Interviewer: The target is a SprT-like family protein from Chitinophaga: MQEYTTLENPTEVVRHLTNALGRNRIREIRFGYRLDNEEPAIKFKIWLRFPYNLFGRKKVTEKVEHEMSHIRLSADSSKLIFQVE

The starting nanobody, numbered sequentially like the target, is: QVQLVESGGGLVQPGGSLRLSCAASGFTHKKAEDNWVRQPPGKGLEWVSGIGWDGDTTTYADSVEGRFTIIRDNDKKMVYLQMTSLKTEDTAVYYCARELPPDGDSGAYFLEVEGQGTQVTVSS

Backbone model:
């Protein structure tokens, strides 16, 4: 019931999200690490292809939120966050 | 297909020297545009050094200051890390990193790690 997808690294998260959302919607996904004294985090920035970058951003964002809520990394406890562009 | 490649790592004895290389692309008007980070065995990522948009503003983690020098060659679009007086504590996989494109928020600072890294092992 509450199942998680365990992935090895953030590159696998990019691949997973691209597959789940479809290559026709995803222009690019990039990620970065917060390394300072703040809470450790990995941020995924998601750029959408036309016309999804103008219409349907809310629906895509909701799907990303759903997918991300079930993902964890096998060796990294950093918080996973995202932003749709 | 573009792939950033860190190179120059290897096995050295304490007190030795190495120069790491990384292809750098583009400049922005941010404080530190290109960085080196490292991952020691069994630990998370650790920031090592950064170089700013002007090529002259350099910053270093306390643990490496005075021993490491970050260098940018804008003509070749390369960033280097000259390491000297190496210690066993410097053993790690070293990665080049750049700031994730900003989203207009002034608060968060995230570094994008782009390569597979280069292993540096400092051992007797």
């Amino acid at each position: 019931m509450q199942e998680y997808t365990t992935l090895e690294n953030p590159t696998e998260v990019v691949r997973h999200l691209t597959n789940a959302l479809g290559r026709n919607r995803i222009r690019e996904i990039r990620f970065g690490y917060r390394l300072d004294n703040e809470e450790p985090a990995i941020k995924f920035k998601i750029w959408l292809r036309f016309p999804y970058n103008l219409f349907g951003r809310k629906k895509v964002t909701e799907k990303v939120e759903h997918e991300m809520s079930h993902i964890r990394l096998s060796a990294d406890s950093s918080k996973l966050i995202f932003q749709v562009e | 297909q573009v792939q950033l490649v860190e190179s120059g790592g290897g096995l050295v004895q304490p007190g030795g020297s190495l120069r790491l290389s990384c292809a750098a692309s583009g400049f922005t008007h941010k404080k530190a545009e290109d960085n080196w980070v490292r991952q020691p065995p069994g630990k998370g990522l650790e920031w090592v050094s950064g170089i700013g948009w002007d090529g002259d503003t350099t910053t270093y983690a306390d643990s490496v200051e005075g021993r490491f020098t970050i260098i940018r060659d804008n003509d070749k679009k390369m960033v280097y890390l000259q390491m000297t007086s190496l210690k066993t504590e410097d053993t790690a996989v070293y990665y080049c990193a750049r700031e994730l494109p900003p989203d207009g928020d002034s608060g968060a600072y995230f570094l994008e790690v782009e390569g597979q890294g280069t292993q540096v092992t400092v051992s007797s």

All structures and outcomes here are computational predictions, not measurements.

Where does p.Asp103Ser, in the binder's CDR3 loop, stand relative to the start?

Designer: Far behind in predicted binding. Asp103 forms a salt bridge with target Lys43 and rests against target Gln83. With serine, the binder has no reliable placement, suggesting that this sequence depends on the charge pair.

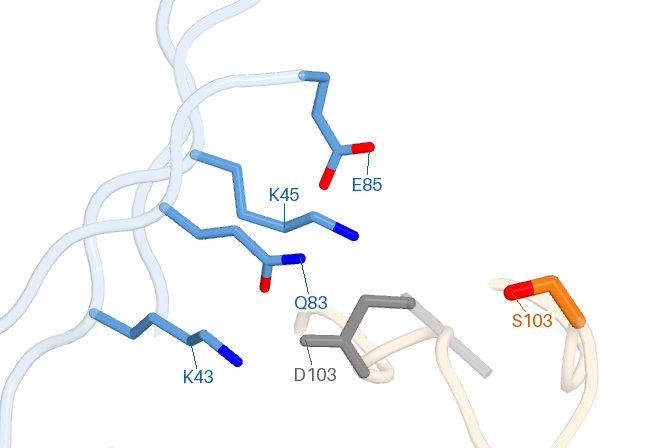
p.Asp103Ser on the parent's pose, with the old side chain gray, the new one orange, and target Lys43, Lys45, Gln83 and Glu85 blue. The close-ups each come from a single predicted structure, whose polar contacts are dashed; only those that persist from model to model count as bonds in the text.

Interviewer: Does binding rise after p.Ala108Arg, further along the loop?

Designer: Yes, it is predicted to rise. Alanine only grazes target Arg34. Arginine lies against it and forms salt bridges with target Asp36 and Glu39, which plausibly outweigh having two positive charges close together. This mutant becomes the parent sequence.

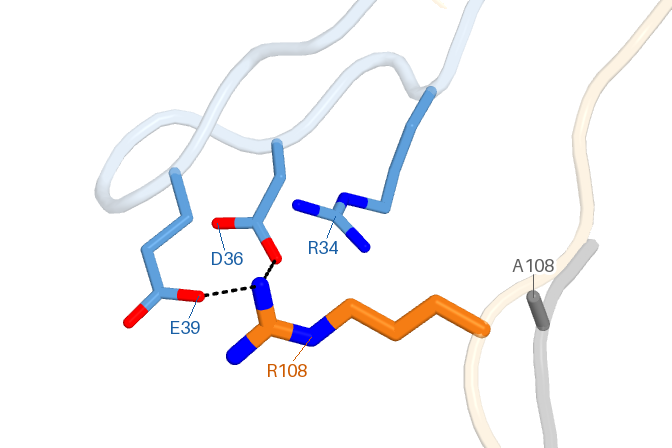
p.Ala108Arg with target Arg34, Asp36 and Glu39.

Interviewer: Does p.Leu111Trp help or hurt?

Designer: It hurts badly in the prediction. Leu111 makes a backbone-to-backbone hydrogen bond with Tyr33 in a target strand. The mutant has no convincing docking, perhaps because the bulky indole keeps the backbones from lining up.

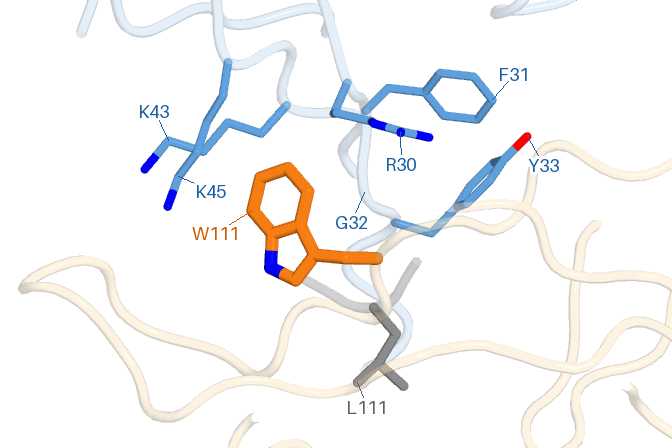
p.Leu111Trp with target Arg30 through Tyr33, Lys43 and Lys45.

Interviewer: Is p.Phe110Gly affinity-enhancing, affinity-reducing or affinity-neutral?

Designer: Strongly affinity-reducing, as modelled. Phe110 nestles among target Gly32, Tyr33, Arg34, Ala41, Lys43 and Ile81. Glycine removes the ring that covers this strand surface, which probably explains why no dependable complex emerges.

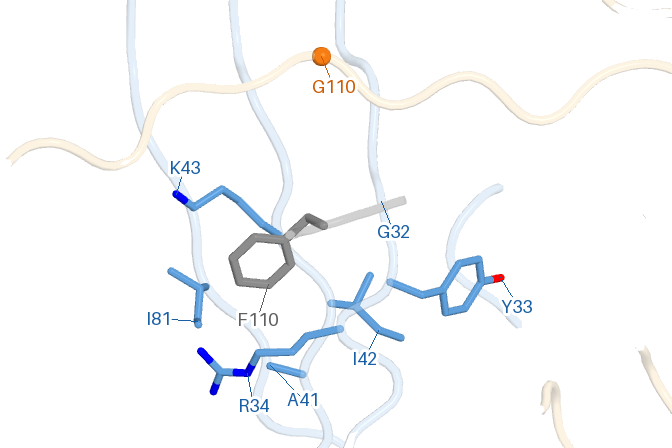
p.Phe110Gly on the parent's pose, with target residues including Tyr33, Ala41 and Ile81.

Interviewer: How would you describe the impact of p.Phe110Glu?

Designer: Very negative, by the prediction. The binder's position again becomes uncertain. Glutamate lacks the ring's broad, flat face, and burying its charge near target Ala41 and Ile81 is likely costly.

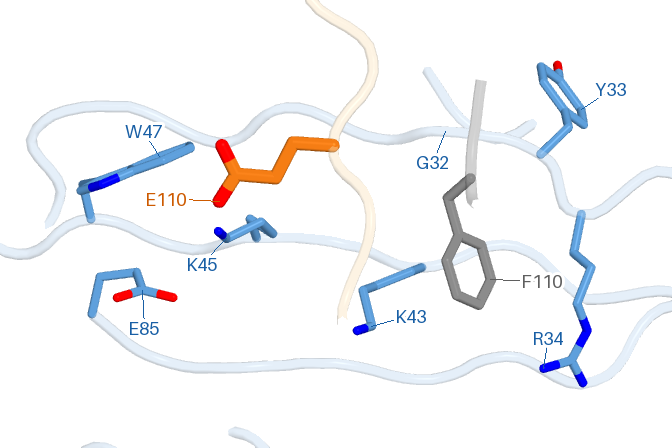
p.Phe110Glu on the parent's pose, with target residues including Tyr33, Arg34 and Lys43.

Interviewer: Where does p.Glu112Tyr stand against the parent sequence?

Designer: Far behind in computed binding. Glu112 pairs its negative charge with target Arg30. Neutral tyrosine cannot replace that salt bridge, a likely reason the mutant finds no clear binding mode.

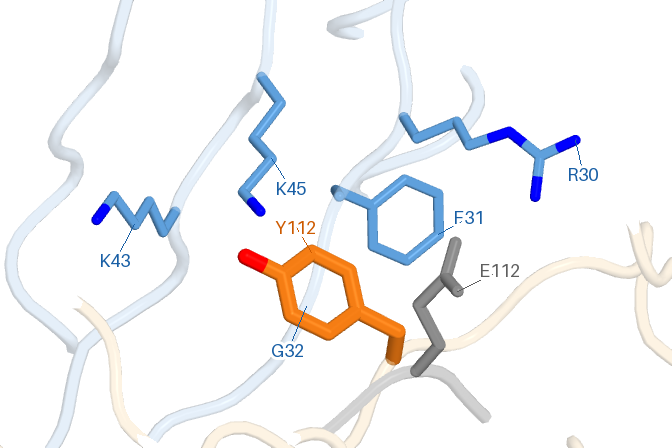
p.Glu112Tyr with target Arg30, Phe31, Gly32, Lys43 and Lys45.

Interviewer: With Arg108 in the binder, does binding rise after p.Asp103Ser?

Designer: Yes, this time predicted binding rises, and the substitution joins the parent sequence. Serine gives up the contacts with target Lys43 and Gln83 and makes no lasting ones, so contacts don't explain the gain. Only Arg108 distinguishes this from the earlier serine mutant, and its salt bridges may make the one at 103 dispensable.

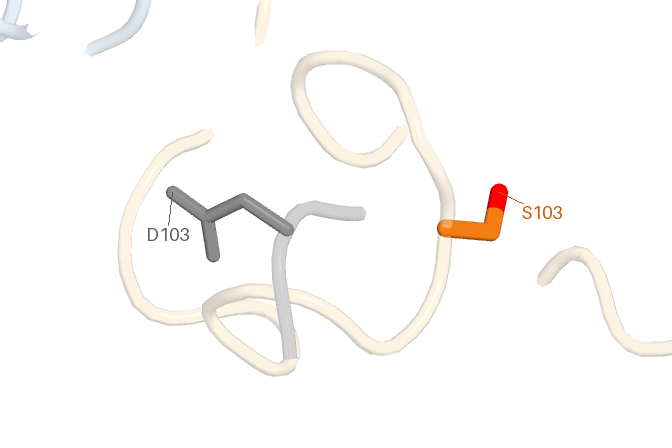
p.Asp103Ser with the old binder laid onto the new pose and no target residue near enough to draw.

Interviewer: Does p.Tyr109Arg help or hurt?

Designer: Neither, as predicted. Tyr109 just brushes target Tyr33 and Arg34, so there seems little to lose. Arginine brings a like charge near target Arg34 without an evident net cost. The parent sequence keeps tyrosine.

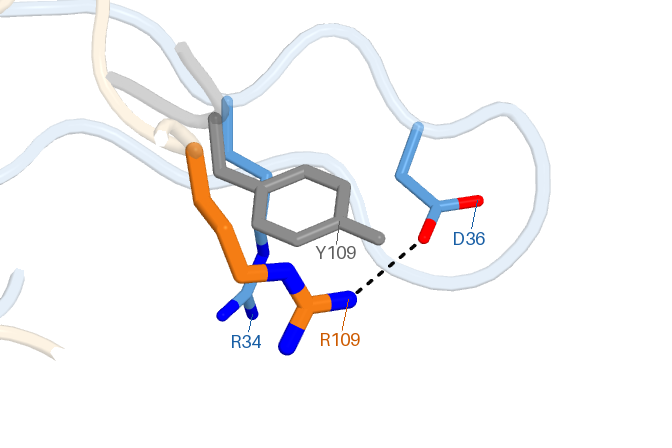
p.Tyr109Arg with target Arg34 and Asp36.

Interviewer: How would you categorise p.Leu100Thr, early in the loop?

Designer: It is expected to reduce affinity sharply. Leu100 lies against target Arg30, Phe31, Lys43 and Lys45, whereas the mutant cannot be placed reliably. Arginine and lysine have long hydrocarbon stems, which leucine probably covers better than short, polar threonine.

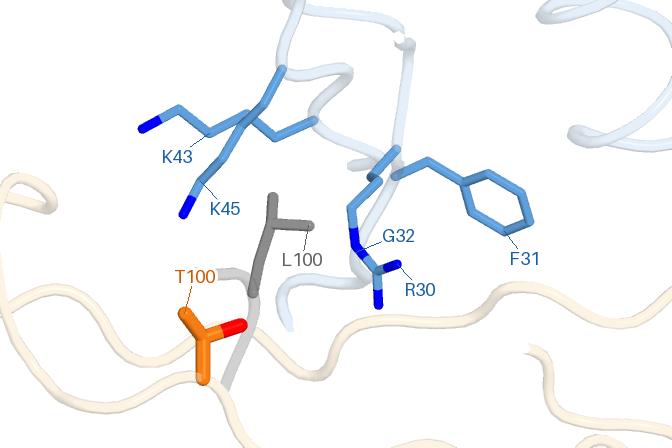
p.Leu100Thr with target Arg30, Phe31, Gly32, Lys43 and Lys45.

Interviewer: What is the impact of p.Pro102Gly?

Designer: Positive, according to the prediction. Proline has only a glancing contact with target Lys45, while glycine makes a backbone hydrogen bond to target Gln83. Binder Ser103 also gains a backbone hydrogen bond to target Lys43, though binder Leu100 loses touch with that lysine. Removing proline's constraint may let the loop settle differently. Gly102 is carried forward.

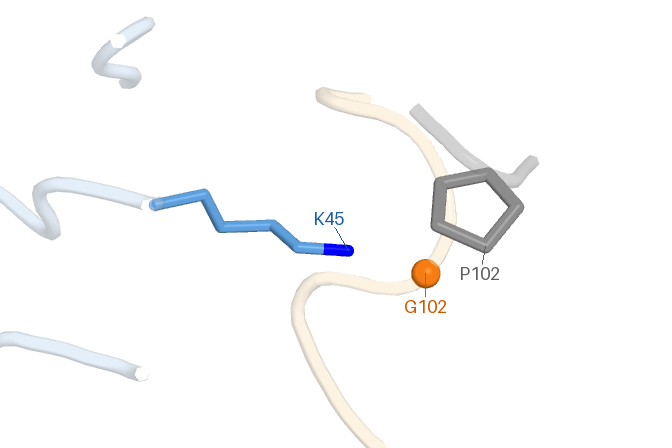
p.Pro102Gly with target Lys45.

Interviewer: Where does p.Leu111Val stand relative to that new parent sequence?

Designer: Behind it in modelled binding. The backbone bond to target Tyr33 survives, so the contacts leave the drop unexplained. Valine's shorter, beta-branched side chain may support the loop less well.

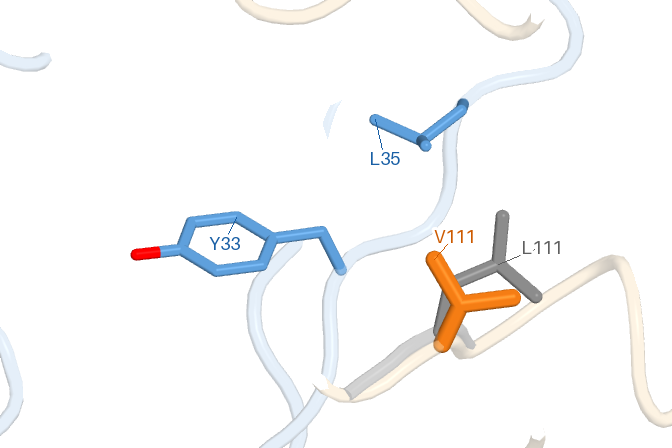
p.Leu111Val with target Tyr33 and Leu35.

Interviewer: Does binding rise after p.Phe110Tyr?

Designer: No, it is predicted to stay about flat. Tyrosine keeps phenylalanine's packing partners and adds a hydrogen bond to target Arg34. The shared aromatic ring appears to be what matters, and Phe110 stays.

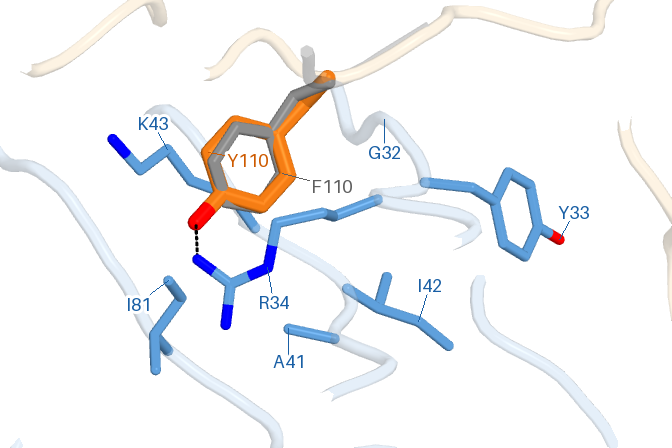
p.Phe110Tyr with target residues including Tyr33, Arg34, Ala41 and Ile81.

Interviewer: Does p.Glu112Asp help or hurt?

Designer: It hurts predicted binding greatly. Aspartate retains the salt bridge to target Arg30, and binder Glu114 gains one to the same residue, so the contacts don't account for it. Possibly the shorter side chain reaches its partner only by straining the loop.

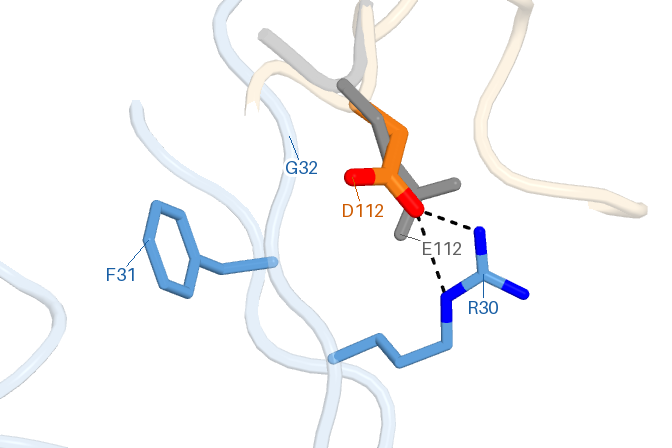
p.Glu112Asp with target Arg30, Phe31 and Gly32.

Interviewer: Which affinity category fits p.Leu111Gly?

Designer: Strongly reducing, as computed. Glycine could in principle keep leucine's backbone bond to target Tyr33, yet no trustworthy arrangement appears. Taken with tryptophan and valine, this suggests that leucine's size and shape help hold the backbone in place.

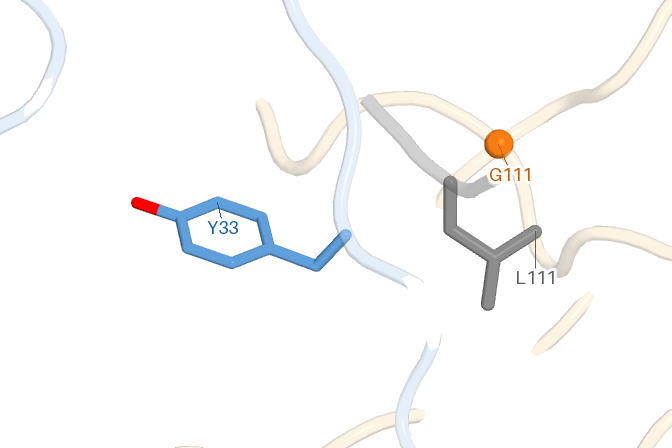
p.Leu111Gly on the parent's pose, with target Tyr33.

Interviewer: How would you describe p.Phe110Gly now that the binder has Gly102 and Ser103?

Designer: Its predicted impact is still very negative. The ring's broad contact with the target strands is gone and the docking is unresolved. The new backbone bonds apparently cannot compensate.

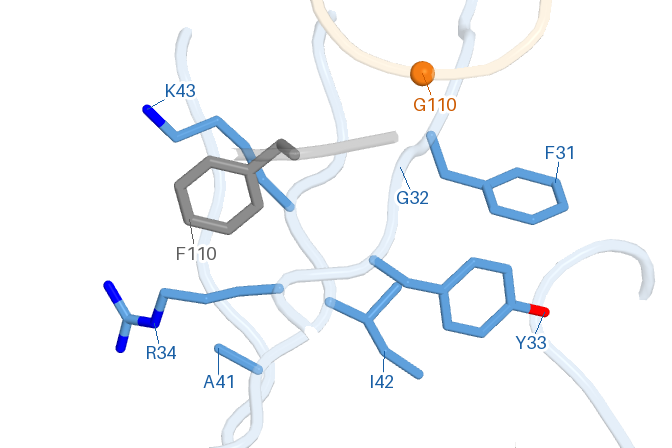
p.Phe110Gly on the parent's pose, with target Phe31 through Arg34 and Ala41 through Lys43.

Interviewer: Where does p.Leu100His stand against the parent sequence?

Designer: Far behind in expected binding. Leucine here touches target Arg30, Phe31 and Lys45, while histidine leaves the complex ill-defined. Like threonine, it is more polar and differently shaped, and probably fits this patch poorly.

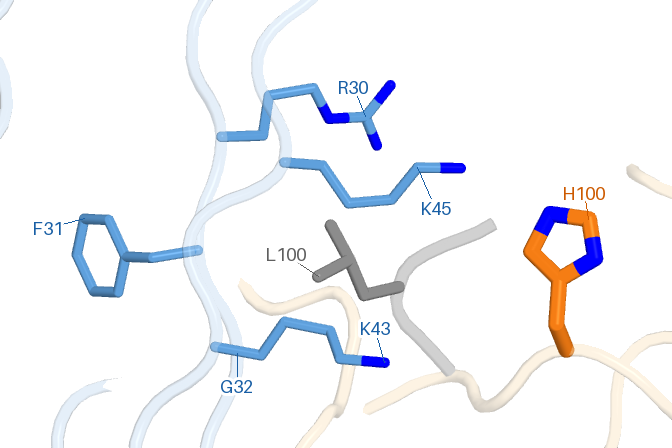
p.Leu100His with target Arg30, Phe31, Gly32, Lys43 and Lys45.

Interviewer: Which design comes out best overall?

Designer: The one carrying p.Pro102Gly, p.Asp103Ser and p.Ala108Arg. Its predicted binding is far better than the start's, with moderate confidence in the interface. Its sequence is: QVQLVESGGGLVQPGGSLRLSCAASGFTHKKAEDNWVRQPPGKGLEWVSGIGWDGDTTTYADSVEGRFTIIRDNDKKMVYLQMTSLKTEDTAVYYCARELPGSGDSGRYFLEVEGQGTQVTVSS

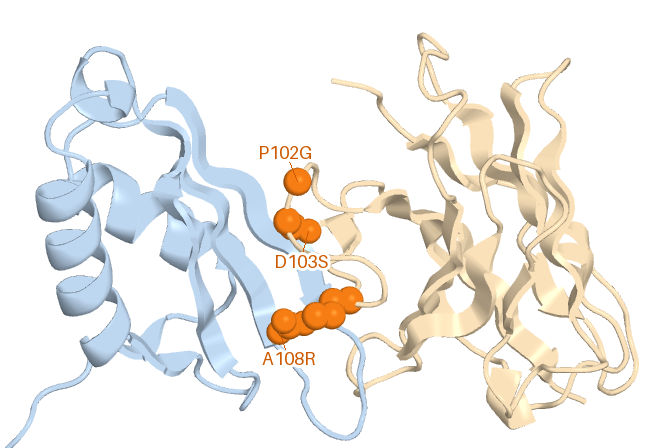
The whole final complex, with the target pale blue, the binder pale orange and the changes at 102, 103 and 108 as orange spheres.

Interviewer: What does this target want from a binder?

Designer: The predictions favor a CDR3 laid along the target's strands. They favor an aromatic ring at binder 110, leucine at 100 against target Arg30, Phe31 and Lys45, leucine at 111 with its backbone paired to target Tyr33, and glutamate at 112 for target Arg30. Alongside, binder Val37, Leu45 and Trp47 meet Leu35 in a target loop, while binder Leu45 and Val113 touch target Tyr33.

They also favor arginine at binder 108, although its salt bridges are absent from the final model. With it present, they prefer serine at 103 and glycine at 102, which form backbone hydrogen bonds to target Lys43 and Gln83, respectively. They disfavor removing the ring at 110, making 100 polar, resizing 111, and shortening or neutralising the acid at 112.